Researcher: How does a nanobody grip a surface where greasy leucines and isoleucines lie among charged lysines and glutamates? That is the problem posed by this site on a helix-turn-helix protein from Algoriphagus.

The target is: MNHFILTESKRIEEIQTKLVQIESILLQTKTGLPNLLRTSEIKKILKIKDSTLATLRSNGTLPFVKIAGTIYYREEDIQNLIEKNYSGNDN

The starting nanobody, numbered sequentially and not by an antibody scheme, is: DVQLVESGGGLVQPGGSLRLSCAYSGSTSSIANMDWYRQAPGKERELVAGILVPKSGGADSTNYADSVKGRFTISRDSAKNTVYLQMNSLKPEDTAVYYCNAVTLRRGRVTDYWGQGTQVTVSS

Backbone model:
Amino acid sequence: MNHFILTESKRIEEIQTKLVQIESILLQTKTGLPNLLRTSEIKKILKIKDSTLATLRSNGTLPFVKIAGTIYYREEDIQNLIEKNYSGNDN
Amino acid sequence: DVQLVESGGGLVQPGGSLRLSCAYSGSTSSIANMDWYRQAPGKERELVAGILVPKSGGADSTNYADSVKGRFTISRDSAKNTVYLQMNSLKPEDTAVYYCNAVTLRRGRVTDYWGQGTQVTVSS
Repeated sequence: MNHFILTESKRIEEIQTKLVQIESILLQTKTGLPNLLRTSEIKKILKIKDSTLATLRSNGTLPFVKIAGTIYYREEDIQNLIEKNYSGNDN
Repeated sequence: DVQLVESGGGLVQPGGSLRLSCAYSGSTSSIANMDWYRQAPGKERELVAGILVPKSGGADSTNYADSVKGRFTISRDSAKNTVYLQMNSLKPEDTAVYYCNAVTLRRGRVTDYWGQGTQVTVSS
């Protein structure tokens, strides 16, 4: 039972990863905006909570693009945040 | 195609110290973040410490879980392609398999890579 559930979760994660990659390719084709990332992807890099991310958006620290109600982030803006040594959590 | 190999685990008495190493290789220029995670028996894997790696070669930014702040130090030697976790004042609660994780960001793709893990046991 538990092994079966864990294996299923890994397959679901793999499918979700591929869907995000396909979405990125389609957005590049339709919008001309290359290298867009979703919230789940930038959280892997920055290791921050949703509330911290919302603060970074609202105070202008992290620019974002809203397309059809979905928030995306440019890769270059994530790299710029890393260059500023922002941890996104307490000092 | 990033490869990670952890080392330096072992058995240590409470209050002792260990230094873990994570050698990384492959497409390393796209690494944006490197972390140490740990997983105790019967528990979920948890973040211990992390490093954000700026492409400019500027200073790394570090972060720590509250449970290890002041006791553990993460560092990186870019010349050796190695990340370290210095663990001081070890407690039985620090017993776990420690995993190195690297997150790459390139051309709109985010990928993470994991090592095989190294066992740390804190016991008298």

Modeller: Every structure and outcome here is computed, and none is measured. At the start, the binder's CDR3 covers target L37, I45 and I78, its CDR2 lies against target I82 and E83, and its D35 pairs with target K47. Each candidate makes swaps in the binder's running best and is compared with it.

Researcher: Would P54M with R107K be predicted to bind more weakly or more strongly?

Modeller: Far more weakly, most likely. P54 in CDR2 rests on target I82 and E83, while R107 in CDR3 hydrogen-bonds through its backbone to target E75. The variant has no reliable placement. Lysine keeps the charge and backbone, so the long methionine is the likelier suspect.

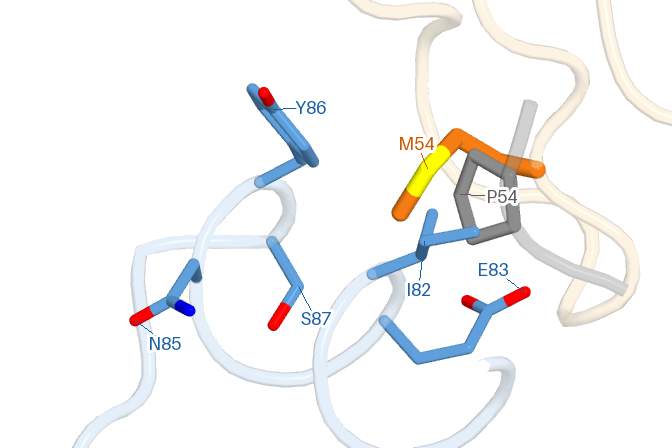
P54M near target I82 and E83, with the old side chain gray, the new one orange and target residues blue. The close-ups each come from a single predicted structure, whose polar contacts are dashed; the text counts only contacts that most of the models share.

Researcher: Summarise the expected consequence of N33S, P54F and V103I.

Modeller: Reduced predicted binding. N33 in CDR1 hydrogen-bonds to target K47 and the I45 backbone, and V103 in CDR3 leans on target K44 and I45. No dependable pose emerges. Added bulk at 54 or 103 may crowd the interface.

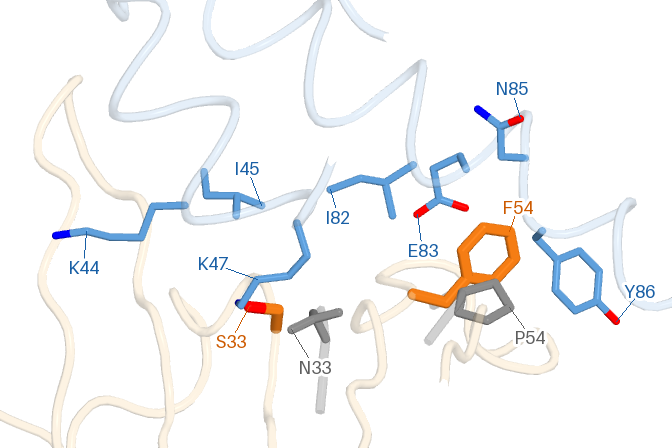
P54F and N33S beside target I45, K47, I82 and E83.

Researcher: Estimate whether D35E, L52T and G108Y improve, impair or maintain binding.

Modeller: They likely impair it severely, leaving the modelled pose uncertain. The swaps lengthen the salt-bridge partner of target K47, shrink a CDR2 leucine lying on target I45, L46 and I82, and enlarge a CDR3 glycine whose backbone bonds to target N35 and E75. Any could be responsible.

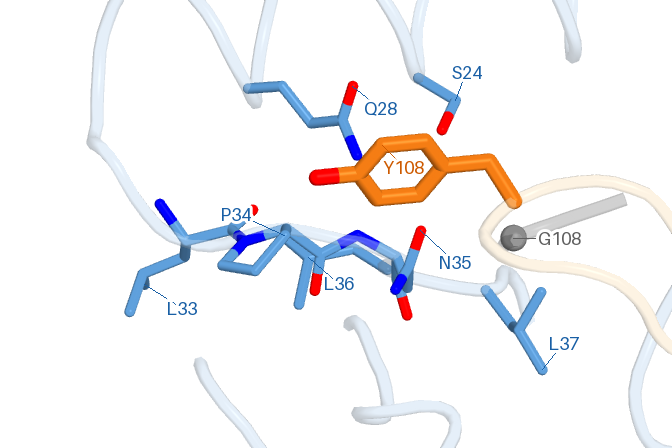
G108Y near target P34, N35 and L36.

Researcher: True or false: N33S, P54F and R107G would cost some predicted binding.

Modeller: True, binding is predicted to drop, with no trustworthy pose. Glycine might loosen the loop at target E75, but the pair shared with an earlier loss, N33S and P54F, is also suspect.

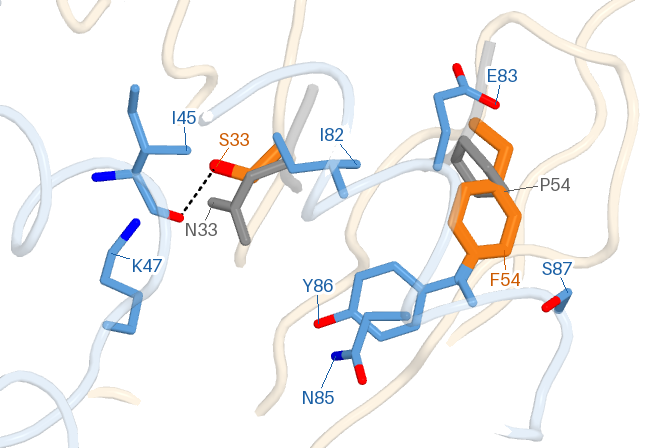
P54F and N33S with target I45, K47, I82 and E83.

Researcher: Can you tell me whether L105M with R107E improves or worsens modelled binding?

Modeller: It improves it, and this becomes the running best. Like leucine, M105 in CDR3 nestles among target L37, I45, E75, I78 and Q79. E107 keeps the backbone bond to target E75 despite the charge reversal, and binder A32 gains contact with target I45. Flexible methionine may fit this largely greasy patch better, though neither swap is isolated.

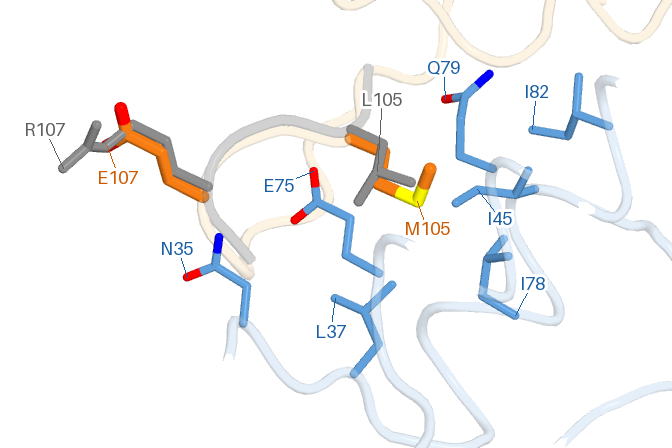
L105M and R107E among target L37, I45, E75, I78 and Q79.

Researcher: Would N33S with P54T be expected to bind more weakly or more strongly?

Modeller: More strongly, most likely, so both carry forward. In the design they replace, N33 rests on target I45 and P54 on target E83, and the new residues do the same, so contacts don't explain the gain. It does suggest that the earlier trouble was bulk at 54, with serine at 33 acceptable.

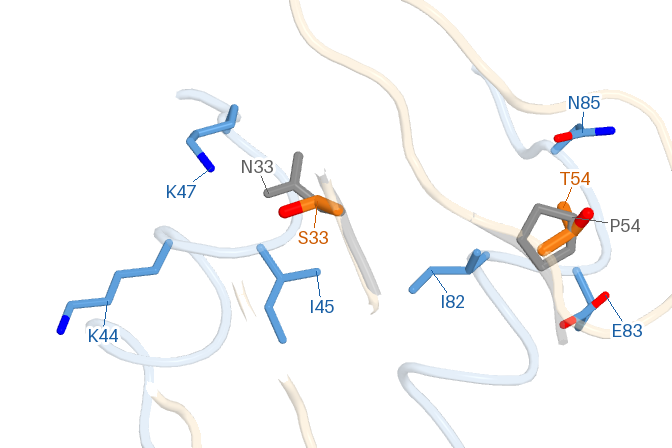
N33S and P54T near target I45, I82 and E83.

Researcher: What is the predicted consequence of T28I, D35G and R106S?

Modeller: Enhanced binding, and all join the running best. Position 28 in CDR1 makes no lasting contact, and 106 in CDR3 only grazes target E75, before and after. G35 gives up the salt bridge, but binder Y37 and N101 now hydrogen-bond to target K47, and binder N63 to its backbone. Binder A32 and S33 lose their packing against target I45. Removing the aspartate may let the lysine settle among neutral partners.

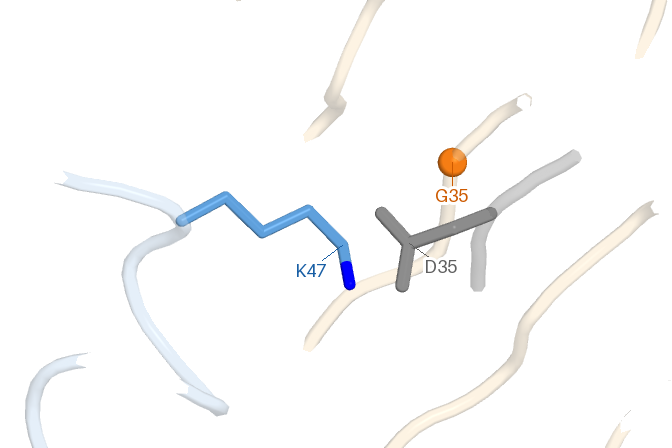
D35G beside target K47.

Researcher: Estimate the effect of K55T with S106N on binding.

Modeller: They likely impair it greatly, and no convincing pose is modelled. K55 in CDR2 lies along target Q79 and bonds through its backbone to target E83. Threonine may be too short to reach Q79, although N106 could contribute.

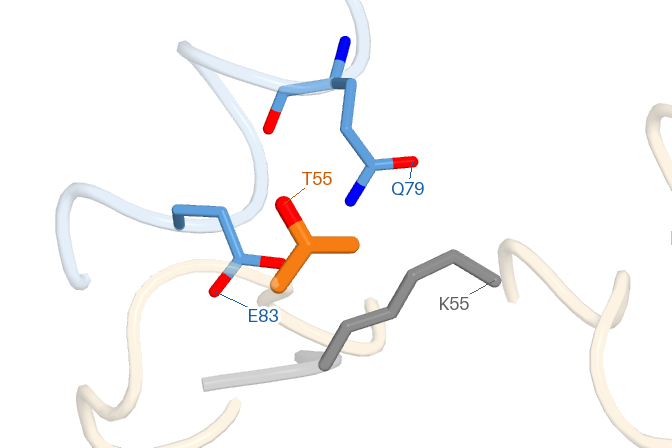
K55T near target Q79 and E83.

Researcher: True or false: S106D with G108L would cost some predicted binding.

Modeller: True, and a great deal, with the pose unresolved. Aspartate brings negative charge near target E75, while leucine may hinder the backbone shape that lets G108 bond to that glutamate.

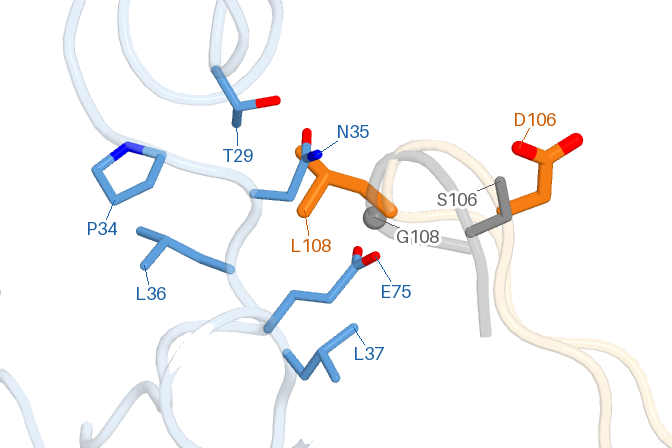
G108L and S106D near target N35, L37 and E75.

Researcher: Does V53L with N101T improve or worsen modelled binding?

Modeller: It worsens it sharply, and the binder shifts position. V53 in CDR2 only brushes target I82, whereas N101 in CDR3 hydrogen-bonds to target K47. Neither replacement holds a contact, and the lost bond is a plausible cause.

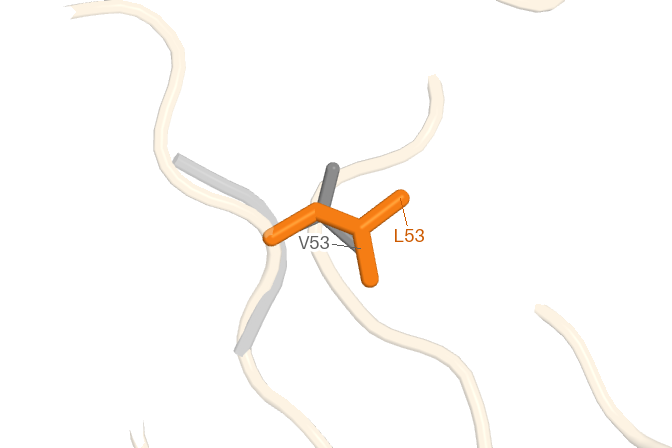
V53L, with no target residue close enough to be drawn.

Researcher: Would A32L, M34V and L52M give weaker or stronger predicted binding?

Modeller: Much weaker, most likely, with no settled pose. In CDR1, A32 skims target I45 and I82, and M34 skims target K47. L52 sits on target L46 and I82. All stay hydrophobic, so shape probably matters here.

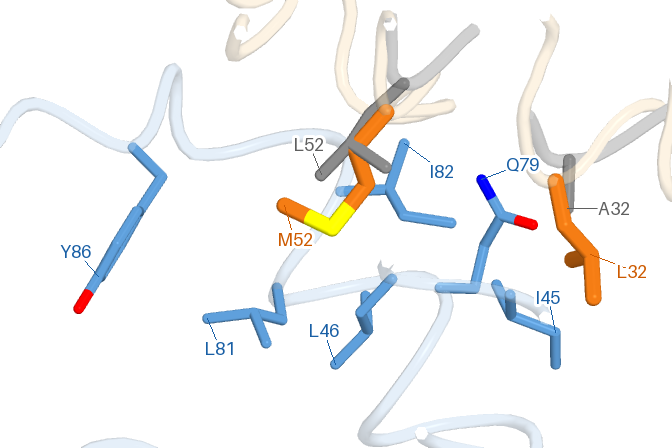
L52M and A32L near target I45, L46 and I82.

Researcher: Summarise the expected consequence of V53A with S106D.

Modeller: Greatly reduced predicted binding, without a credible pose. Both original residues hardly reach the target, so contacts explain little. Valine may support CDR2, or aspartate may repel target E75.

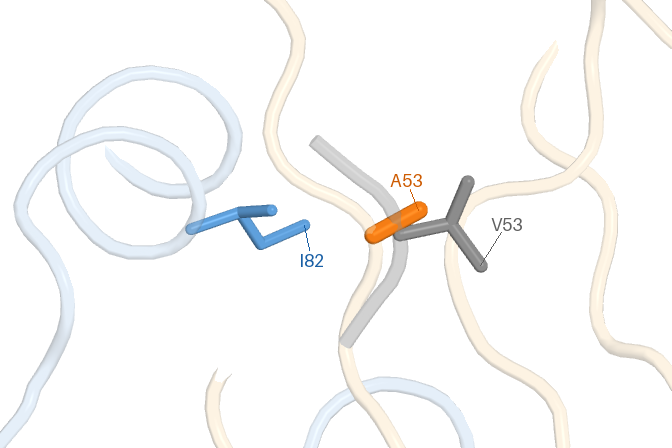
V53A near target I82.

Researcher: Estimate whether N101Y with V103D improves, impairs or maintains binding.

Modeller: It likely impairs it heavily, and the modelled placement is unreliable. Tyrosine replaces the amide that bonds to target K47. Aspartate puts a charge where valine covers target I45 and K44, probably a costly one to bury.

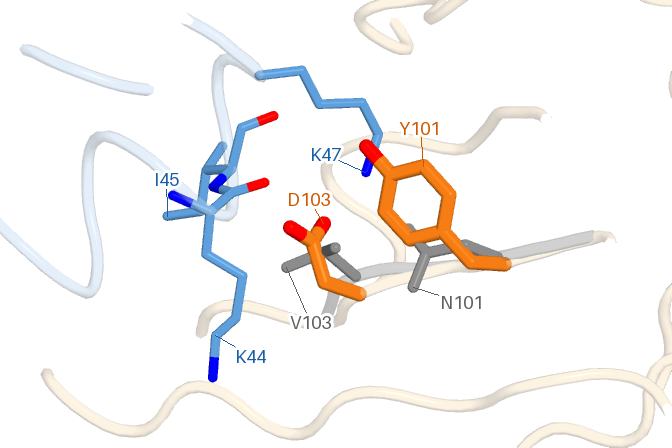
V103D and N101Y near target K44, I45 and K47.

Researcher: True or false: V110M with D112Q would cost some predicted binding.

Modeller: True, by a wide margin. In CDR3, M110 keeps valine's contact with target E41 and I45 but trades target L37 for K44. Neutral Q112 loses the salt bridge to K44. Binder S33 replaces Y37 in bonding to target K47, and binder K55 and V103 lose their packing on target Q79 and K44, respectively. The lost charge pair and altered fit may both matter.

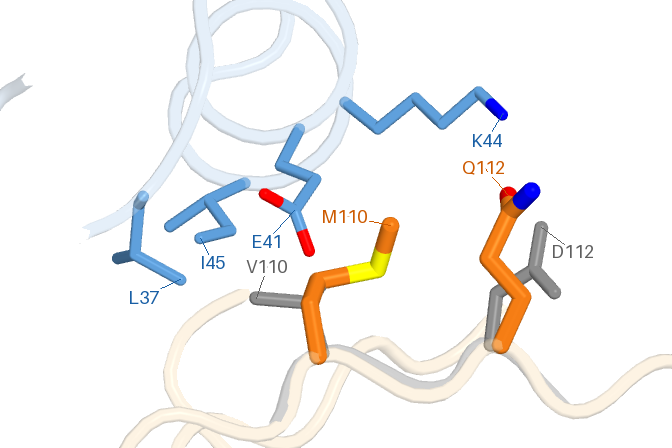
V110M and D112Q beside target L37, E41, K44 and I45.

Researcher: Can you tell me whether N101Y with S106Y improves or worsens modelled binding?

Modeller: It worsens it. Y101 leans on target K47 without asparagine's hydrogen bond, and binder Y37 loses its bond too, though binder S33 gains one and packs against target I45. Y106, like serine, scarcely meets target E75. The ring at 101 seems to disturb the lysine's polar surroundings.

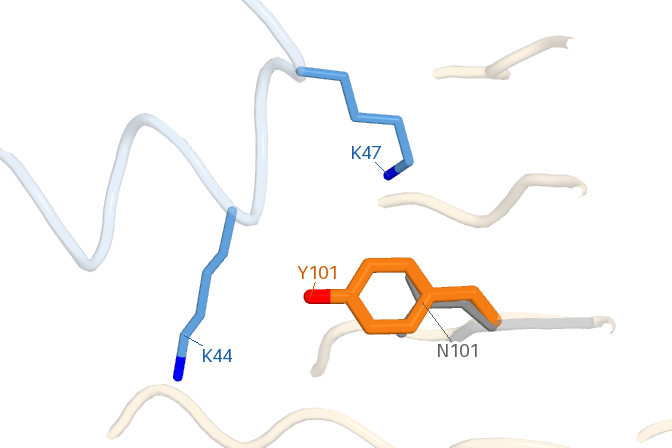
N101Y beside target K44 and K47.

Researcher: Would S56K with G108R be predicted to bind more weakly or more strongly?

Modeller: More weakly, most likely. K56 in CDR2 keeps the backbone bond to target E83 but replaces serine's side-chain bond with packing. R108 rests on target N35, the backbone bonds from 107 and 108 to target E75 disappear, and binder K55 leaves target Q79. Positive charge near these glutamates apparently cannot make up for the lost hydrogen bonds.

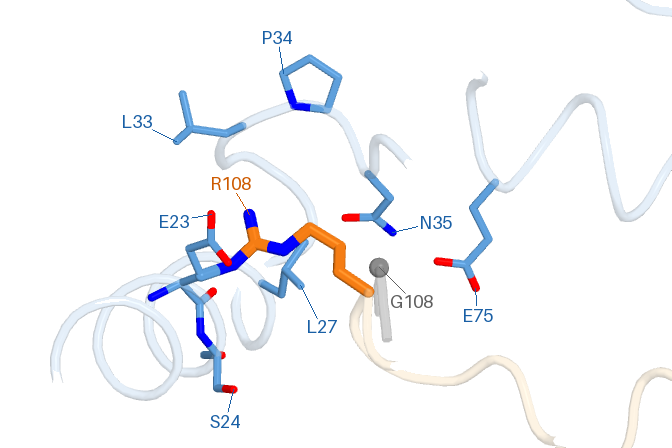
G108R near target P34, N35 and E75.

Researcher: Which design is best overall?

Modeller: The one carrying T28I, N33S, D35G, P54T, L105M, R106S and R107E. It is predicted to bind far better than the start, with a confidently modelled interface.

Its sequence is: DVQLVESGGGLVQPGGSLRLSCAYSGSISSIASMGWYRQAPGKERELVAGILVTKSGGADSTNYADSVKGRFTISRDSAKNTVYLQMNSLKPEDTAVYYCNAVTMSEGRVTDYWGQGTQVTVSS

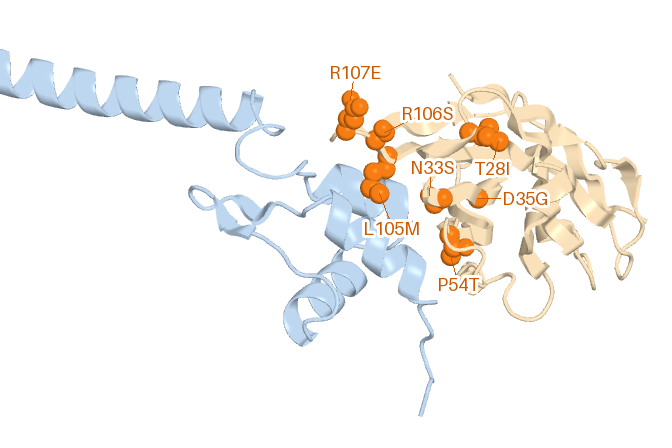
The final complex, with the target pale blue, the binder pale orange and side chains changed from the start as orange spheres.

Researcher: What does this target want from a binder?

Modeller: Since swaps always come in groups, single-position preferences are inferences. The predictions favor hydrophobic cover from binder V103, M105 and V110 around target L37, I45 and I78, and from binder L52 on target L46 and I82. They favor neutral hydrogen-bond partners for target K47, namely binder Y37, N63 and N101 with glycine at 35, and an acid at 112 for target K44. Near target Q79 and E83, they favor compact T54, long K55 and the hydroxyl of S56. At target E75, they favor backbone bonds from 107 and a glycine at 108. They argue against bulk at 54 or 108, an acid at 103 or 106, and replacing N101.